Side-chain replacements in a nanobody modelled against a Myxococcia ANTAR domain-containing protein

Target, an ANTAR domain-containing protein from Myxococcia (possibly a single domain of it): MGASFESEPGRAGLSAGAGNEDGTPARAAGTASRPDYDRDLGVIEAITIVTRSCPNGGAIAVARQALEAIKTGGPEVLRQQAYFVLIAIRGWRGERARQVHRSLSRYLGLESDD

Starting binder, a 119-residue nanobody (VHH): QVQLVESGGGLVQAGGSLRLSCAASGSISSFYVVGWYRQAPGKQRELVAAINSNGNTAYADSVKGRFTISRDNAKNTVYLQMNSLKPGDTAVYYCNLTQFGSRRTSDYWGQGTQVTVSS

A model of the two together, with the target as the first chain:
């Protein structure tokens, strides 16, 4: 295995990366609008953030497929898809990536190794 | 505890096919995911396809319809059938096996196999 995966969160350069950066004037000031990266995300919320913020096209595709599968599946489908997303974002770095990793890991009952 | 050996890479003309193999040895749990990842020079490693212990699969959009991941439980081997290859598929391909225990994961990587698609 090579060196650690290289990936920067928020390829667009916006600190939030999510939700309100296009056409929404709600966040004009920088620091007051920063996401709370210490908050744990819901599992569907975490997967959605991957589709919006992860720079890795493969991870985005897995996350989109997960959201579609969850629409028709029950709780076991949700767990299964969370595992797929977790491995797909393995090389994604940054505060948003850390938040998503932590949130998915906690949903799945996995220990944080870091 | 788990060792992975990739094989099947090589040089192929555009439009051609290759089949990669990831042979696993050691103690493999009943709950795992095998993923194929690829990394081209100057690019980040990306997930290409994954298969779990239940046989469910996922694919990156760039390979869907052209690549198929499958597994042979008797041989502890996962395959990536790559059809309609394009120069953009040129990369080192790595397999990863991730096992999920009740509180911890364990992951293992192969050393990678080069795939080169000439035009």
């Amino acid at each position: 295995m090579g060196a650690s995966f290289e990936s920067e969160p928020g390829r667009a350069g916006l600190s939030a990366g999510a939700g309100n950066e296009d056409g929404t004037p709600a966040r004009a000031a920088g620091t007051a609008s920063r996401p709370d990266y210490d908050r744990d995300l819901g599992v569907i919320e975490a997967i959605t953030i991957v589709t919006r913020s992860c720079p890795n096209g493969g991870a985005i595709a897995v996350a989109r497929q997960a959201l579609e599968a969850i629409k028709t599946g029950g709780p076991e489908v949700l767990r299964q898809q969370a595992y797929f997303v977790l491995i797909a974002i393995r090389g994604w770095r940054g505060e948003r990536a850390r938040q998503v990793h932590r949130s998915l890991s906690r949903y799945l009952g996995l220990e944080s190794d870091d | 505890q788990v060792q992975l050996v990739e094989s099947g890479g090589g040089l192929v003309q555009a439009g051609g096919s290759l089949r990669l193999s990831c042979a696993a040895s050691g103690s493999i749990s009943s709950f795992y995911v095998v993923g194929w990842y690829r990394q081209a020079p100057g690019k980040q490693r990306e997930l290409v396809a994954a298969i779990n212990s239940n046989g469910n699969t996922a694919y990156a959009d760039s390979v869907k319809g052209r690549f198929t991941i499958s597994r042979d439980n008797a041989k502890n081997t996962v395959y990536l059938q790559m059809n309609s290859l394009k120069p953009g598929d040129t990369a080192v391909y790595y397999c990863n096996l991730t096992q999920f225990g009740s509180r911890r994961t364990s992951d293992y990587w192969g050393q990678g196999t080069q795939v080169t698609v000439s035009s």

The site comprised helical target residues in the stretches G57–Q65 and Q80–A88, together with loop residues P55, N56, R90 and G109–E111. At the start, the binder's CDR1 and CDR2 lay against target Y83, F84 and I87, its CDR3 reached target R90, L110 and E111, and its framework added further contacts. Numbering runs sequentially along each chain and follows no antibody scheme.

All structures were computed, and every statement about binding is a prediction from a modelled interface, not a measurement. Each mutant was built on and compared with the current lead, initially the starting design.

(1) The CDR3 replacements T98V and T105I were strongly disfavored by the calculation. Binder T98 had packed against target I87 and hydrogen-bonded to target R90, while binder T105 had rested on target L110. The mutant had no reliable pose. Valine keeps threonine's shape but lacks its hydroxyl, so losing the bond to R90 is a plausible cause, although the bulkier I105 may have contributed.

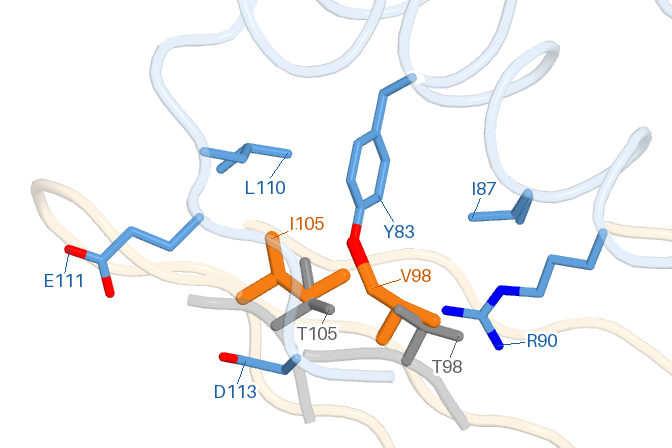
T98V and T105I near target I87, R90 and L110, with old side chains in gray, new ones in orange and target residues in blue. These views use one predicted model apiece and draw its polar contacts as dashes; the text follows the consensus of the predictions, so the two can differ.

(2) With T57W in CDR2 and F100Y in CDR3, the binder ranked far worse. Binder T57 had only grazed target Q65 and F84, whereas binder F100 had packed against target Y83 and L110. The complex could no longer be modelled with confidence. Either the large indole or a new hydroxyl in a hydrophobic contact might have been responsible.

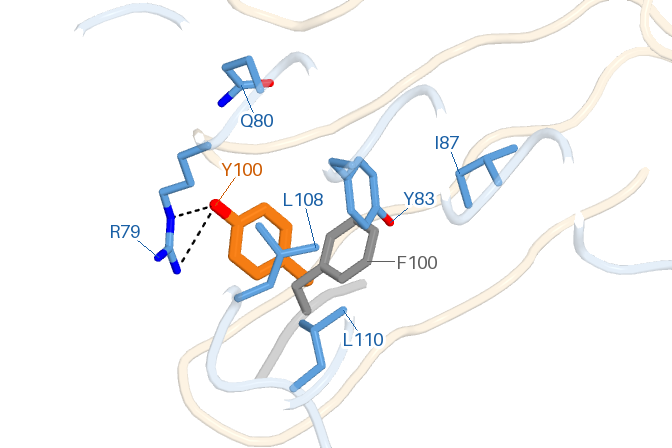
F100Y with target Y83, I87 and L110.

(3) The pair N56T (CDR2) and N96E (CDR3) underperformed badly in silico. Binder N56 had hydrogen-bonded to target Q80 and lain against Q80 and F84; binder N96 had hydrogen-bonded to target R90. Glutamate could in principle pair with that arginine, but no dependable pose emerged. Both replacements altered the reach of a hydrogen-bonding side chain, and their effects could not be separated.

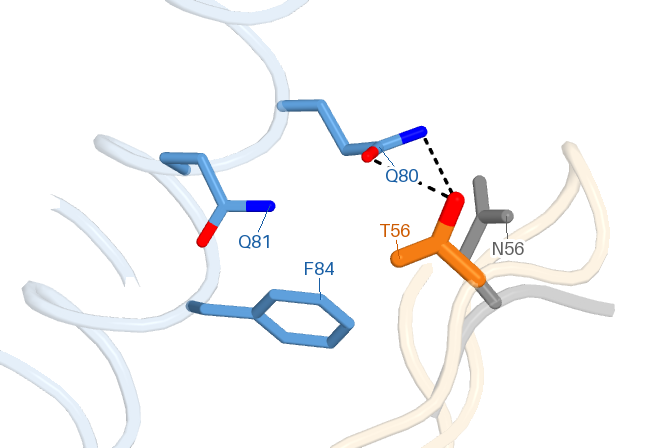
N56T with target Q80, Q81 and F84.

(4) Combining Y59Q in CDR2 with N96Y in CDR3 gave a mutant that was far inferior by the score. Binder Y59 had made only marginal contact with target Q65. The binding mode became uncertain, perhaps because a tyrosine ring could not fit where the small N96 amide had met target R90, though Y59Q may share the blame.

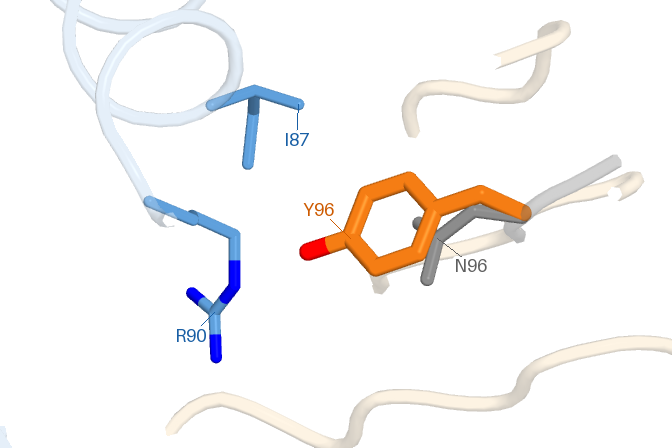
N96Y with target I87 and R90.

(5) The single CDR2 replacement T57M was predicted to bind more weakly. The threonine had scarcely touched target Q65 and F84, yet the methionine mutant could not be placed confidently. So light a contact does not explain the result; the short, branched threonine may help shape the loop.

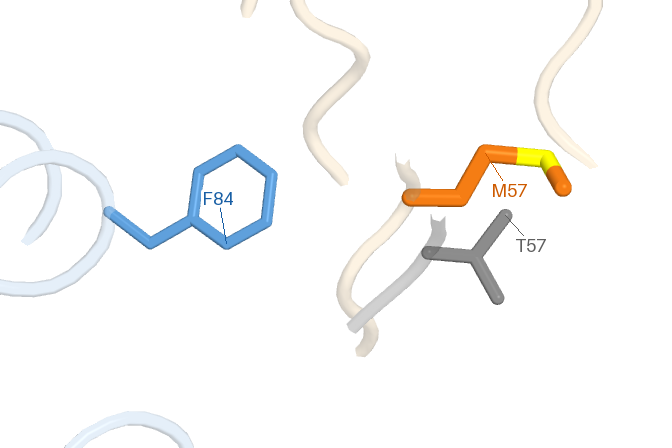
T57M with target F84.

(6) The calculation heavily disfavored the adjacent CDR2 replacements A50I and I51W. Binder A50 had packed against target F84, which binder I51 had only brushed. No convincing complex was obtained. Isoleucine may have crowded a space suited to a methyl group, or tryptophan may have disturbed the nanobody's own packing.

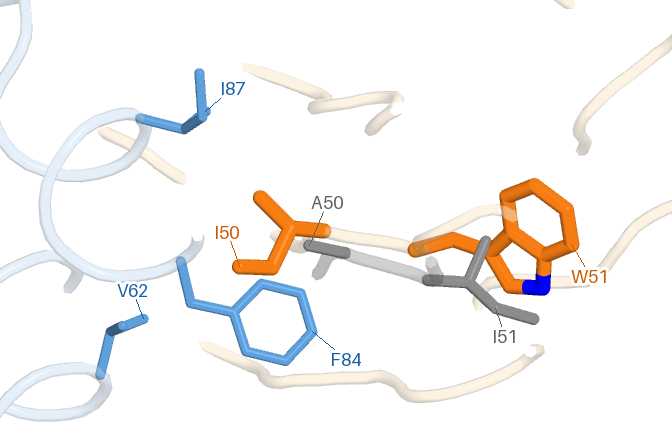
A50I and I51W with target V62, F84 and I87.

(7) F31E in CDR1, together with N52S in CDR2, ranked worse. Binder F31 had packed against target Y83. The glutamate kept that contact and added a hydrogen bond to Y83 and a salt bridge to target R79, while binder S52 lay against target F84 as the asparagine had. Elsewhere, the salt bridge from binder R104 to target D113 disappeared. The new polar bonds brought no net gain, possibly because exposed charges already interact well with water.

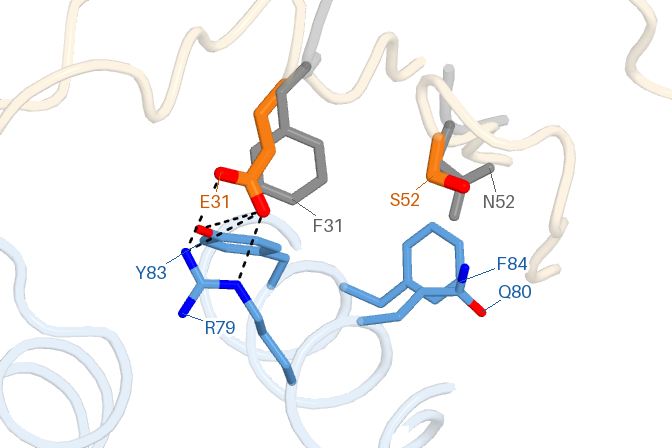
F31E and N52S with target R79, Q80, Y83 and F84.

(8) The mutant carrying F31R (CDR1) and N96Q (CDR3) was predicted to bind much more weakly. Binder F31 had contacted target Y83 and binder N96 had bonded to target R90, but the mutant's position was unresolved. Arginine would bring positive charge near target R79, and glutamine would extend the amide by one carbon. Either could have been unfavorable.

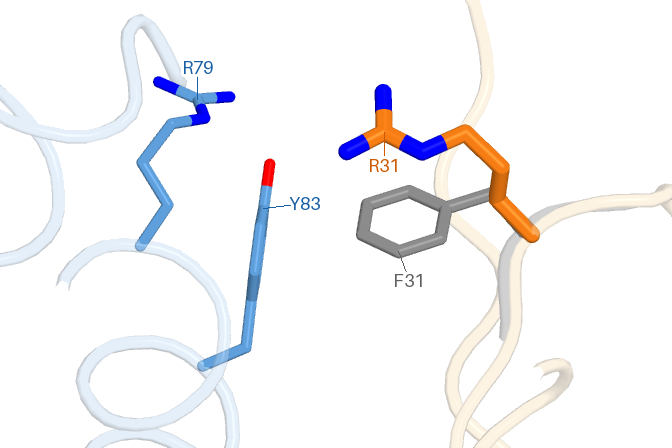
F31R, laid onto the earlier design's pose, with target R79 and Y83.

(9) On its own, F100W in CDR3 underperformed by a wide margin in silico. The phenyl ring had packed against both target Y83 and L110, and with tryptophan no trustworthy pose remained. The space there probably could not accept a larger ring system.

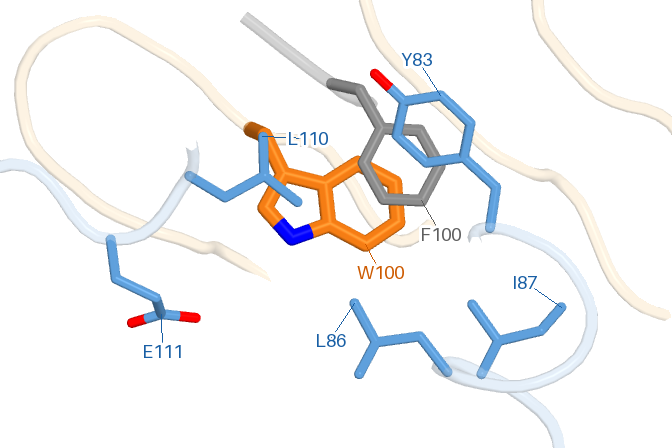
F100W with target Y83, L86, I87, L110 and E111.

(10) T98D and R103K, both in CDR3, proved markedly inferior by the score. Binder T98 had contacted target I87 and R90. Binder R103 had engaged target E111 through packing, a salt bridge and a backbone-to-backbone hydrogen bond. The mutant lacked a well-defined pose. Aspartate would put charge beside hydrophobic I87, and lysine, although still positive, lacks arginine's flat, multiply bonding head; neither effect was isolated.

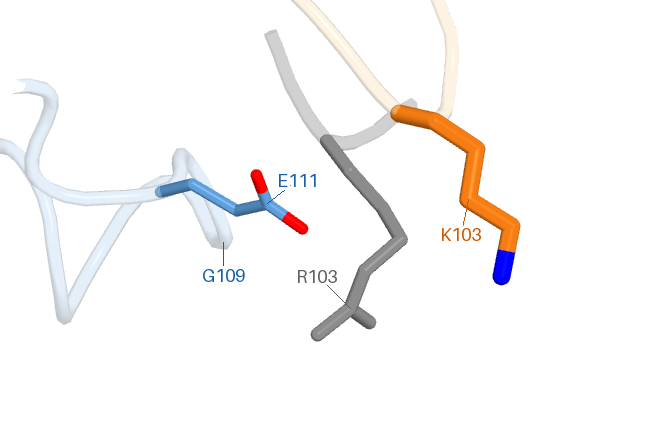
R103K, laid onto the earlier design's pose, with target G109 and E111.

(11) The CDR1 replacements F31P and V33I were strongly favored by the calculation, and this mutant became the current lead. Binder P31 retained only a glancing contact with target Y83. Binder I33, however, kept valine's packing against target F84 and I87 and also reached Y83. Binder E46 gained a hydrogen bond to the backbone of target G58, while the salt bridge from binder R104 to target D113 was lost. The extra carbon may have filled the hydrophobic patch better and proline may have stiffened the loop, but neither could be credited alone.

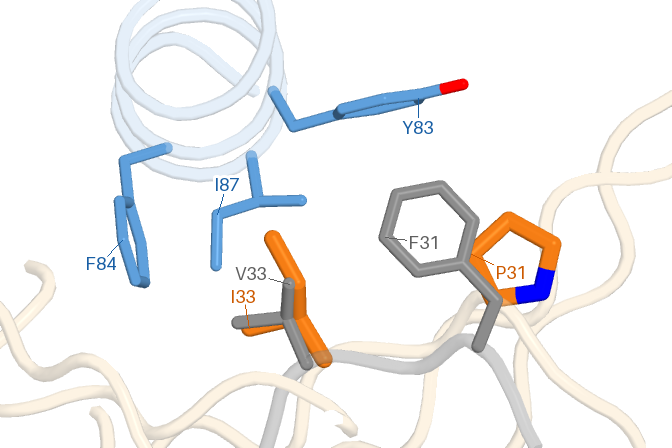
V33I and F31P with target Y83, F84 and I87.

(12) T57W, now tested singly in CDR2, ranked far worse than the current lead, in which the backbone of binder T57 hydrogen-bonded to target Q65. The mutant could not be positioned reliably. Tryptophan has the same backbone groups, so its bulk presumably disturbed the loop or its approach to the target, consistent with the result for methionine.

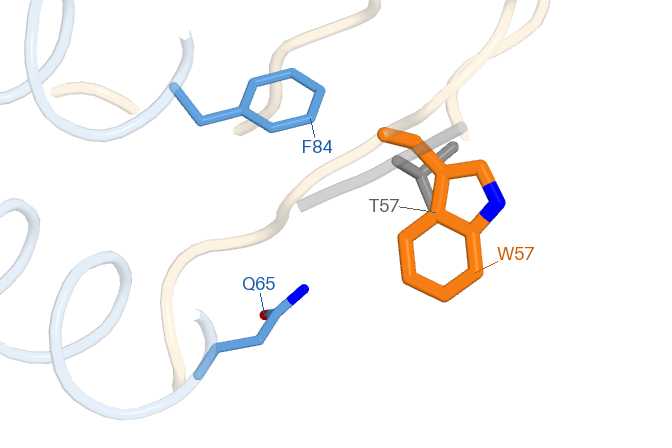
T57W with target Q65 and F84.

(13) Much weaker binding was predicted for N52V in CDR2. The asparagine had packed against target F84, but the more hydrophobic valine yielded no credible pose. Since serine had preserved this contact in mutant 7, the position may need a polar side chain or one unbranched near the backbone.

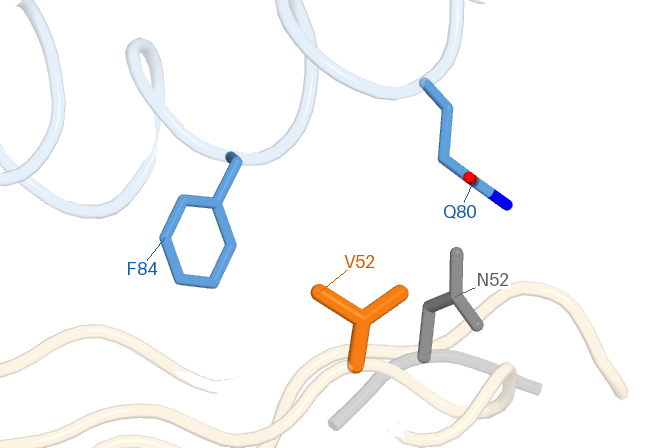
N52V with target Q80 and F84.

(14) The CDR3 replacement F100L was far inferior by the score. Leucine still packed against target Y83 but no longer against L110. Also lost were binder L47's packing on target I87 and binder Y59's backbone hydrogen bond to target Q65. Taken with the tryptophan result, this suggested that phenylalanine had the size and shape to span Y83 and L110 without crowding.

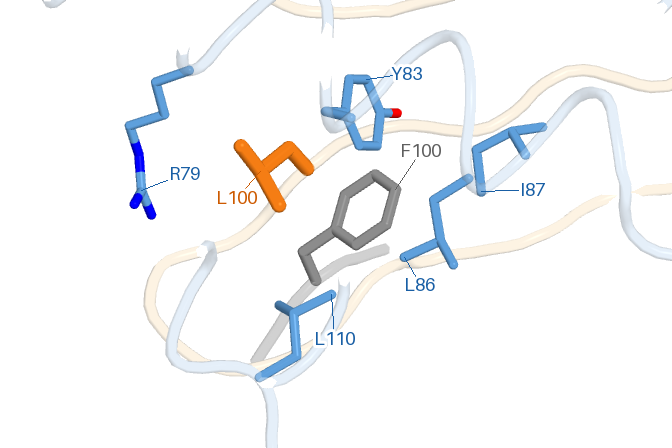
F100L with target Y83, I87 and L110.

(15) V34T (CDR1) with T105A (CDR3) underperformed in silico. Binder position 34 had no persistent target contact before or after. Binder T105 had skimmed target L110, and alanine skimmed L110 and D114. Further away, binder L47 lost its packing on target I87, binder N56 its packing on target Q80, and binder Y59 its backbone bond to target Q65. These losses suggested an indirect shift, perhaps from placing a polar group at a normally inward-facing position.

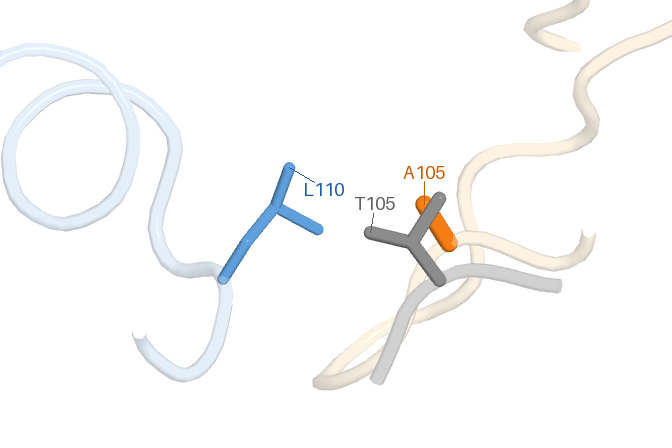
T105A with target L110.

(16) G101T in CDR3 outperformed the current lead in silico and was carried forward. The glycine had lightly touched target L110, whereas the threonine made no lasting target contact. Elsewhere, binder Y37 gained a hydrogen bond to target R90. Direct contacts at position 101 did not explain the gain; threonine may have restricted the loop to a favorable conformation.

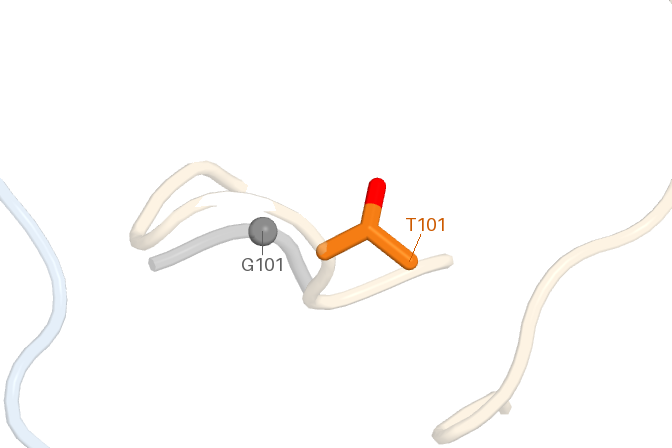
G101T, with no target residue close enough to be drawn.

The best design overall was mutant 16, which carried F31P, V33I and G101T. It had a confidently modelled interface and ranked far better than the start.

Final sequence: QVQLVESGGGLVQAGGSLRLSCAASGSISSPYIVGWYRQAPGKQRELVAAINSNGNTAYADSVKGRFTISRDNAKNTVYLQMNSLKPGDTAVYYCNLTQFTSRRTSDYWGQGTQVTVSS

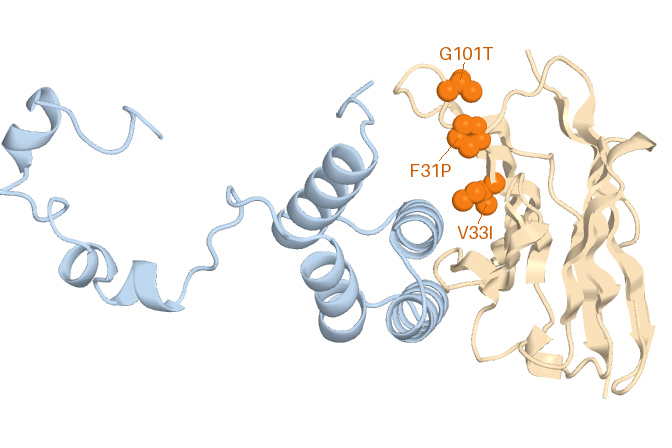
The final complex, with the target in pale blue, the binder in pale orange and side chains that differ from the start as orange spheres.

Against this target, the predictions favored closely fitted hydrophobic cover of target Y83, F84, I87 and L110. The binder supplied this through isoleucine at 33 (introduced with proline at 31), phenylalanine at 100, leucine at 47, and the small A50, N52 and A58 against F84. Around that patch, the favored design kept polar partners: binder Y37, N96 and T98 for target R90, binder N56 for target Q80, and binder R103 and D61 for salt bridges to target E111 and R64, respectively. Binder R45, E46 and T57 added hydrogen bonds involving backbone atoms, and binder W109 packed against target R90.

The predictions also favored threonine over glycine at binder position 101, away from direct contact. They disfavored methionine or tryptophan at binder position 57, valine at 52, and leucine or tryptophan at 100. Every mutant altering binder N96 or T98 also ranked far worse, though always with a second replacement present, so the case for keeping those two residues is suggestive rather than settled.